Scientist: How does a binder grip a surface where charged side chains, greasy ones and exposed loop backbone lie side by side? That is the problem on this GDSL-like lipase/acylhydrolase family protein from Tropicimonas, and our binder is a nanobody, numbered sequentially along its chain.

The target sequence is: MKVLILGDSHTRRLSAGLRSLQDEWAVDDGLHIKVQGLGTGRLLATRFFRPMDGYAEVVEPEFREYMERIPPETGVYDAIGLSMLFHPSRIMRSILRGGYCVGDFIPGRQAISDALFRELSRQDQTYVLQLCDLLLSAGYRVFVISAPGTFADNPLVSELGAAQAMRIERLHRSEVLDQLDRRGIEAVDLPADCRDADGFMKQEFRAERADDAHHGNAAFGKLMMQHVLELLRSPPPGDPTRE

The starting nanobody is: EVQLLESGGGLVQAGDSLRLSCAASGRTSRVFIMGWFRQAPGKEREFVAAIYLYLGTTYYADSVKGRFTISRDNAKNTVYLQMNSLKPEDTAIYYCAAAVSYRGRDERSEDSYNYWGQGTQVTVSS

Predicted starting complex, target first:
Amino acid sequence: MKVLILGDSHTRRLSAGLRSLQDEWAVDDGLHIKVQGLGTGRLLATRFFRPMDGYAEVVEPEFREYMERIPPETGVYDAIGLSMLFHPSRIMRSILRGGYCVGDFIPGRQAISDALFRELSRQDQTYVLQLCDLLLSAGYRVFVISAPGTFADNPLVSELGAAQAMRIERLHRSEVLDQLDRRGIEAVDLPADCRDADGFMKQEFRAERADDAHHGNAAFGKLMMQHVLELLRSPPPGDPTRE
Amino acid sequence: EVQLLESGGGLVQAGDSLRLSCAASGRTSRVFIMGWFRQAPGKEREFVAAIYLYLGTTYYADSVKGRFTISRDNAKNTVYLQMNSLKPEDTAIYYCAAAVSYRGRDERSEDSYNYWGQGTQVTVSS
């Protein structure tokens, strides 16, 4: 089975994680995984591709440096993994910059409902979900791999407030999972062992640089790739109404 | 459909060991996680242990780490829970669970599991 995994800057940790599993799991069992980062995750909220018959033509210039079409070759890959969804930082910044708060009253901010927030989450994911639909219609097994959740020392947490940051992440992830479920798309969500008692990412999974409170490290990449390997060894989803 | 059948429960004294078994039957080819949960009288059901069936990666509740071991026999579609150094606080109905869906995948959450056994009673007397 040939597998393509692609996504933003978080995708590099998945490559490191996969390499660290080489001795524990033989990659030669007919499973071949290519991991390709495309670039800045913010660009995933823009129209970065044009739909074609059976593939996506990449139109975002930054992404085209690495991949001109998705998948790069017709008939080569059996499954496509997307490390592109579950990005709370874009939506968190939008809420903060707009002067909003979600599902609560905070002086100096305009409250929006959980339902409106879920709609904003869907809009944030518009093009990635269209890519999912295109790849499914082309006959690929499509799966999604979560980026890290929120680290407590991310500046957005102090700016939004811890309770708001966590509420926004939970609602965003819940909405993305609902959209993937409606499509029958398998998701590698965050294992519970990643999170502390307050729901923030444990610091042991944080990038080593003091000024990077956004990315995970190789240990996070290894944990996520363990779950990806378990997913890929299972049969693809059958008809959900018959399970 | 997946059916789960627990066995091996019973009455033991503090410090004793027990081994629980959970046999999976039916459409087991999609089962990728199996786990154990327990419910003491008047308490909420809580996570005990889980195992991923391909790599054999294991997870444990803090309260049982070092005393309990989850293992698998994929040829028999069976998982085991070896419970050593049992305490009265371990008294509960122990439930086997299996997951076939990646949605909301938290191996410690009841919501991640699609199929449940009927439970087996473990009673630890002091």

Colleague: Any polar group it buries gives up water and needs a new partner. All structures and changes in binding here are computed, not measured. Each variant is compared with the template, the best design so far.

Scientist: What does Y102L do in the nanobody's CDR3?

Colleague: It is predicted to weaken binding. Neither the start nor this variant has a reliable pose, so contacts cannot explain why. The start remains the template.

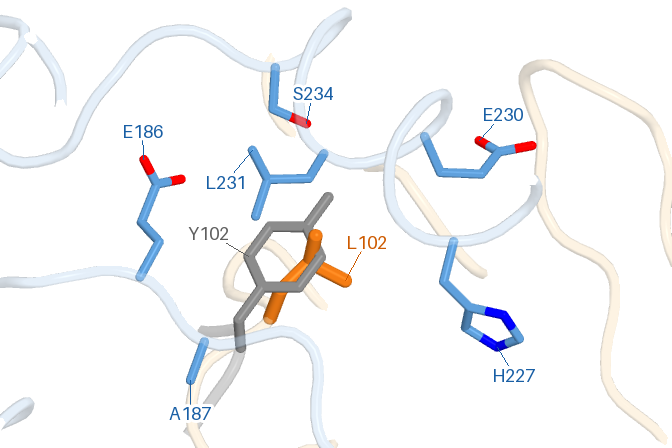
Y102L near target E186, H227, E230 and L231, with the old side chain gray, the new one orange and target residues blue. These views use one predicted model apiece and draw its polar contacts as dashes; some don't hold up in repeat predictions, and the text doesn't count them.

Scientist: And Y52R, in CDR2?

Colleague: That edit is expected to enhance affinity, and it enters the template. A credible pose now appears, with R52 lying against the target's helical H227 and E230 and forming a salt bridge to E230. Pairing with that carboxylate plausibly helps locate the nanobody.

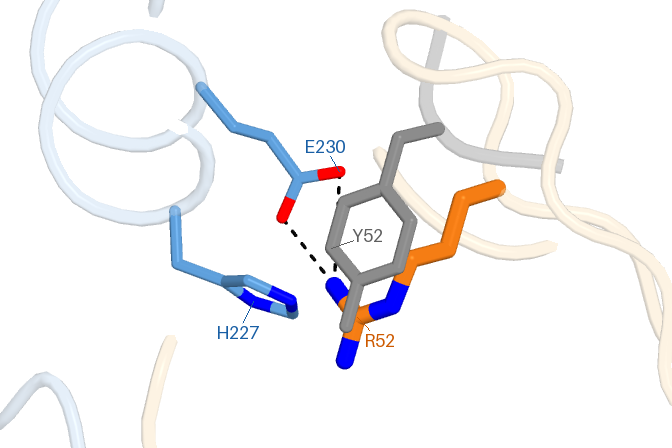
Y52R with target H227 and E230.

Scientist: What about R105N in CDR3?

Colleague: The variant is predicted to strengthen binding and becomes the template. R105 has no stable contact. N105 rests on target D189 and P191, hydrogen-bonds to H227 and the D189 backbone, and pairs backbone to backbone with A192. Nanobody D106 also settles against A192. A short amide, both donor and acceptor, seems well suited to this loop.

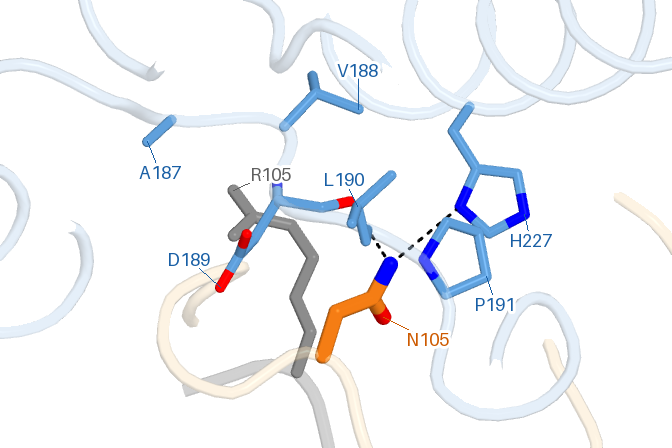
R105N with target D189, P191 and H227.

Scientist: How does Y102L fare on this template?

Colleague: It is expected to reduce affinity, so it is dropped. Y102 touches target V188, H227, E230 and L231, and hydrogen-bonds to E230 and the H227 backbone. Leucine retains only the L231 contact, apparently gaining nothing in this setting to offset the losses.

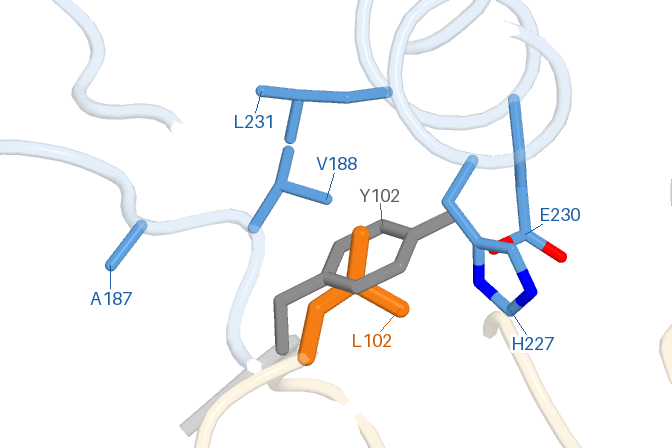
Y102L with target V188, H227, E230 and L231.

Scientist: And G104F, also in CDR3?

Colleague: This one is predicted to strengthen binding and is carried forward. Glycine grazes target D189, phenylalanine only grazes D189 and L190, and nanobody Y102 loses its hydrogen bond to the H227 backbone. The contacts don't explain the gain, though replacing a flexible glycine might steady CDR3.

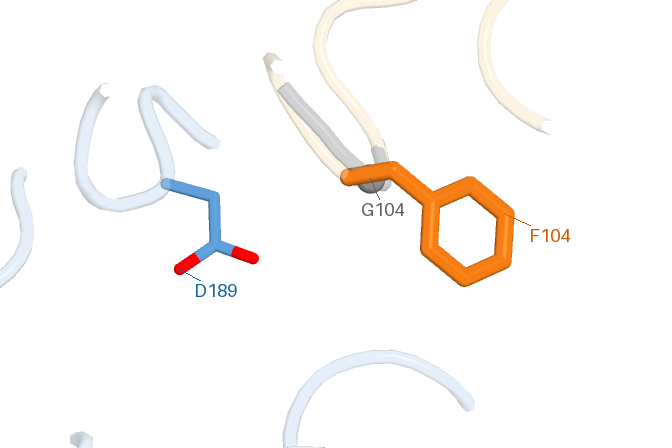
G104F with target D189.

Scientist: What happens with Y54V in CDR2?

Colleague: Binding is predicted to weaken, and the template stands. Y54 spreads over target L229, E230 and R233, whereas valine reaches only E230. Nanobody Y102 regains its bond to the H227 backbone, but that seems too little compensation.

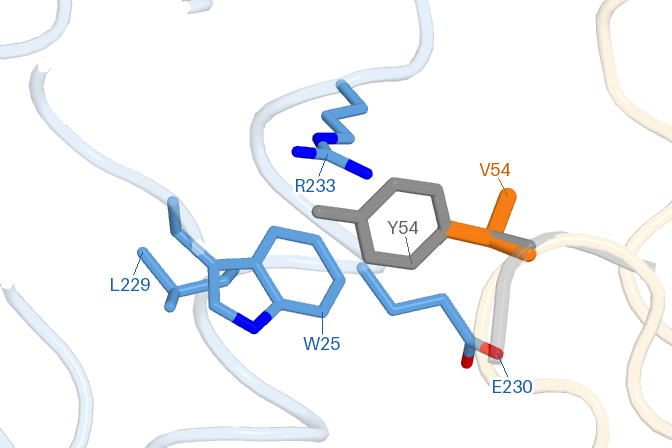
Y54V with target W25, L229, E230 and R233.

Scientist: And Y54L?

Colleague: Leucine is expected to reduce affinity sharply, so Y54 stays. Where tyrosine meets those three target residues, this variant has no dependable pose at all. Both aliphatic replacements suggest a preference for the flat ring or its hydroxyl, but why leucine fares worse than valine is unclear.

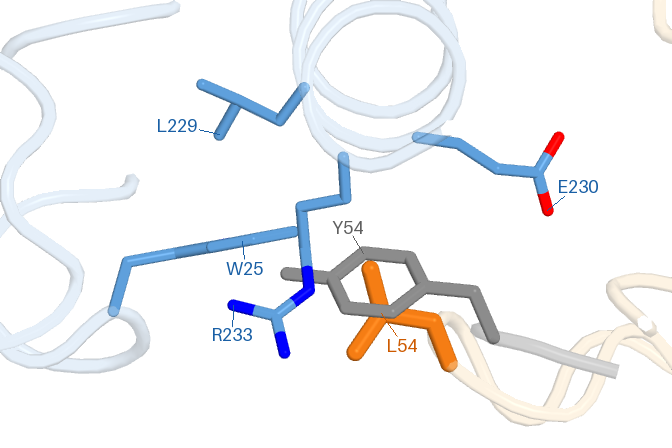
Y54L with target W25, L229, E230 and R233.

Scientist: What does R27S do in CDR1?

Colleague: It is predicted to weaken binding and is set aside. R27 leans on T241 in the target's tail, while serine makes no lasting contact. The backbone bond between nanobody N105 and target A192 also disappears, so the effect may extend beyond CDR1.

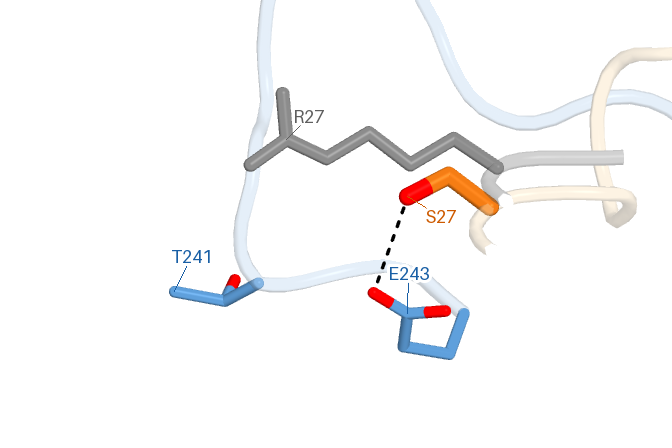
R27S with target T241 and E243.

Scientist: And R103D in CDR3?

Colleague: The edit is expected to reduce affinity greatly, so the template keeps R103. Arginine lies against target L177 and D181 and forms salt bridges with D178 and D181. With aspartate, no convincing pose remains. A negative charge facing two carboxylates probably turns attraction into repulsion.

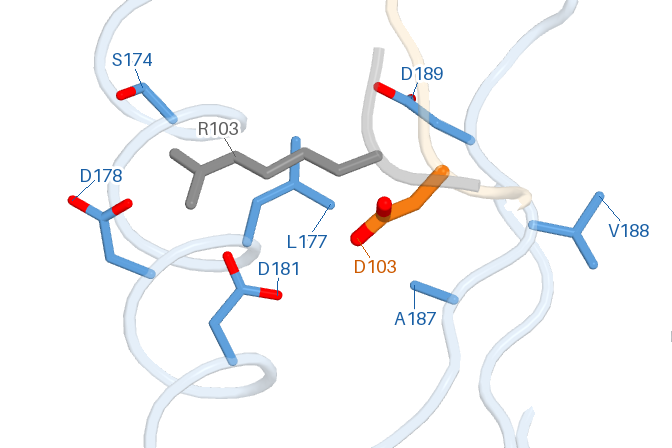
R103D laid onto the earlier design's pose, with target L177, D178 and D181.

Scientist: What about Y102W?

Colleague: Predicted affinity is essentially unchanged, and so is the template. Here Y102 touches target E230 and L231 and hydrogen-bonds to E230 and the L231 backbone. Tryptophan loses those bonds but covers E186, V188 and H227 as well. Broader contact seems to balance the lost polar pairing.

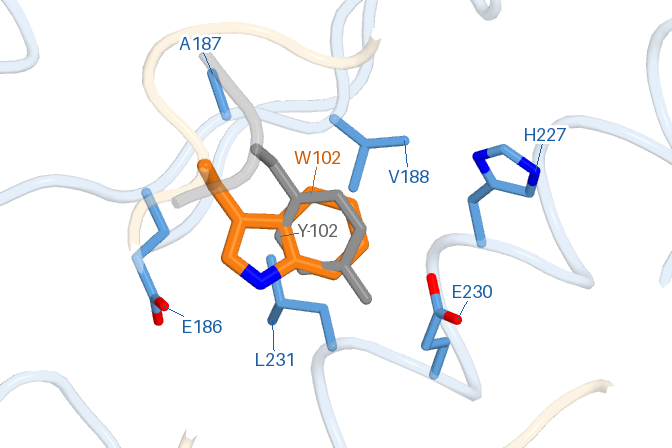
Y102W with target E186, V188, H227, E230 and L231.

Scientist: How does N105Y compare?

Colleague: It is predicted to weaken binding, and N105 stays. Tyrosine touches target D189 and L190 and keeps the backbone bond to A192, while nanobody Y102 again bonds to the H227 backbone. But asparagine's hydrogen bonds to H227 and the D189 backbone are gone, and a bulky ring apparently cannot replace them.

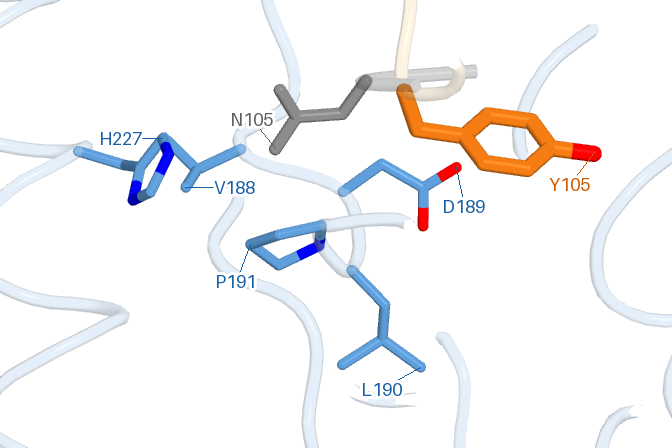
N105Y with target D189, L190 and H227.

Scientist: And Y59G in CDR2?

Colleague: That is expected to reduce affinity substantially and is not kept. Y59 only brushes target D193, and glycine has no persistent contact. Yet nanobody Y54 loses target L229, N105 loses its bond to A192, and R108 loses a salt bridge to D193. The ring may support the binding loops from behind.

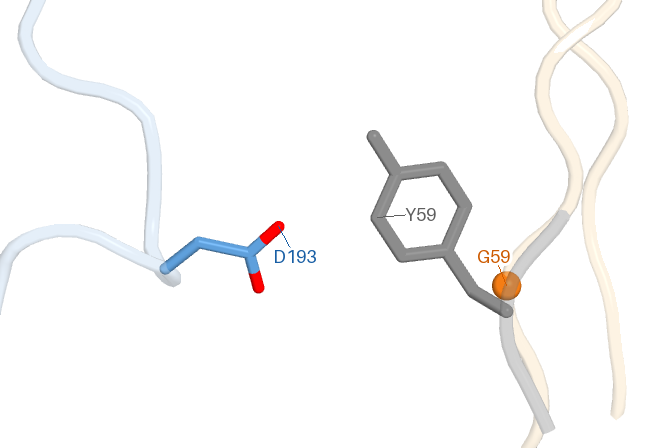
Y59G with target D193.

Scientist: What does N105P do?

Colleague: Proline is predicted to weaken binding severely, leaving the template as it is. The bonds to target D189, A192 and H227 all vanish, leaving a faint touch on A187, and nanobody S29 comes off P235. Proline has neither a side-chain amide nor a backbone NH, and it restricts the loop, which may be why it costs more than tyrosine.

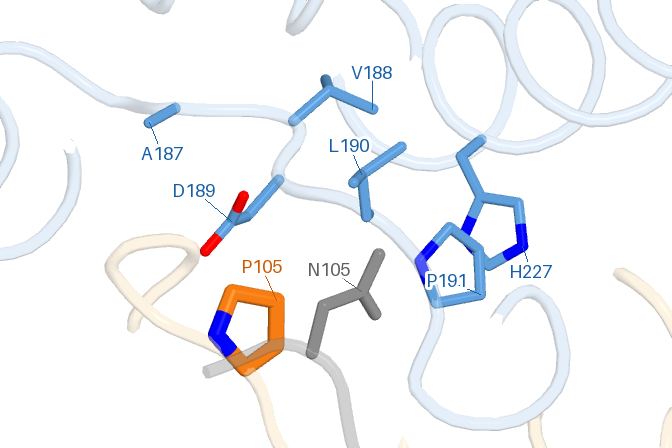
N105P with target A187, D189 and H227.

Scientist: And Y102L on the template carrying F104?

Colleague: Here it is predicted to strengthen binding, and it joins the template. Tyrosine's contacts and hydrogen bonds with target E230 and L231 give way to leucine resting on V188 and pairing backbone to backbone with D189. Nanobody R30 gains a hydrogen bond to S234 and R52 gains one to H227, though Y54 loses L229. Only G104F separates this setting from the previous Y102L variant, so F104 may let the loop seat leucine differently.

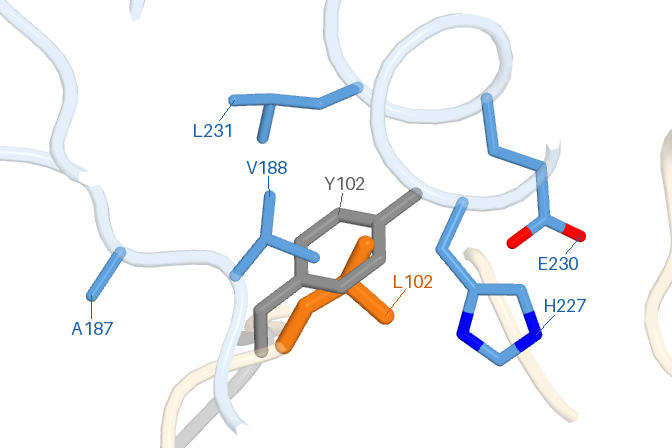
Y102L with target V188, H227, E230 and L231.

Scientist: Which design is best overall?

Colleague: The one combining Y52R, R105N, G104F and Y102L. It has a confidently modelled interface and is expected to bind far more strongly than the start.

Its sequence is: EVQLLESGGGLVQAGDSLRLSCAASGRTSRVFIMGWFRQAPGKEREFVAAIRLYLGTTYYADSVKGRFTISRDNAKNTVYLQMNSLKPEDTAIYYCAAAVSLRFNDERSEDSYNYWGQGTQVTVSS

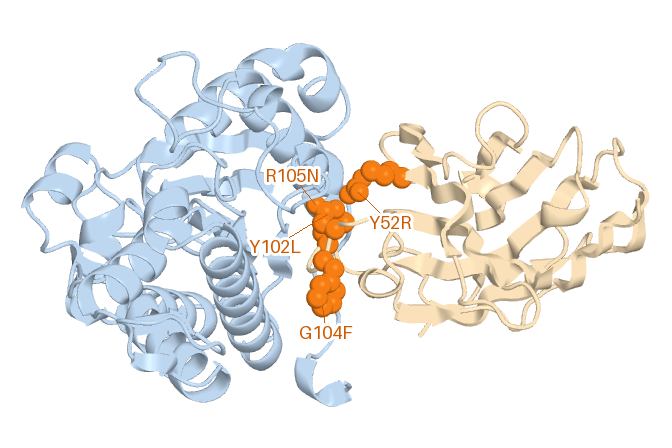
The final complex, with the target pale blue, the nanobody pale orange and side chains that differ from the start as orange spheres.

Scientist: So what does this target want from a binder?

Colleague: The predictions favor arginine at nanobody position 52, pairing with target E230 and H227, and a small amide at 105, bonding to H227 and the D189 backbone. They favor phenylalanine over glycine at 104 and, only alongside it, leucine at 102 against target V188.

Around that core, they favor keeping nanobody Y54 against target E230, along with R27 and the seemingly peripheral Y59. R103 is also worth keeping near the target's acidic patch, although in the final model it touches only L177. Nanobody S29, R30, F32 and L55 extend the interface, with R30 forming a salt bridge to target E186, but no variant tests them.

The predictions argue against a negative charge at 103, valine or leucine at 54, tyrosine or proline at 105, serine at 27 and glycine at 59.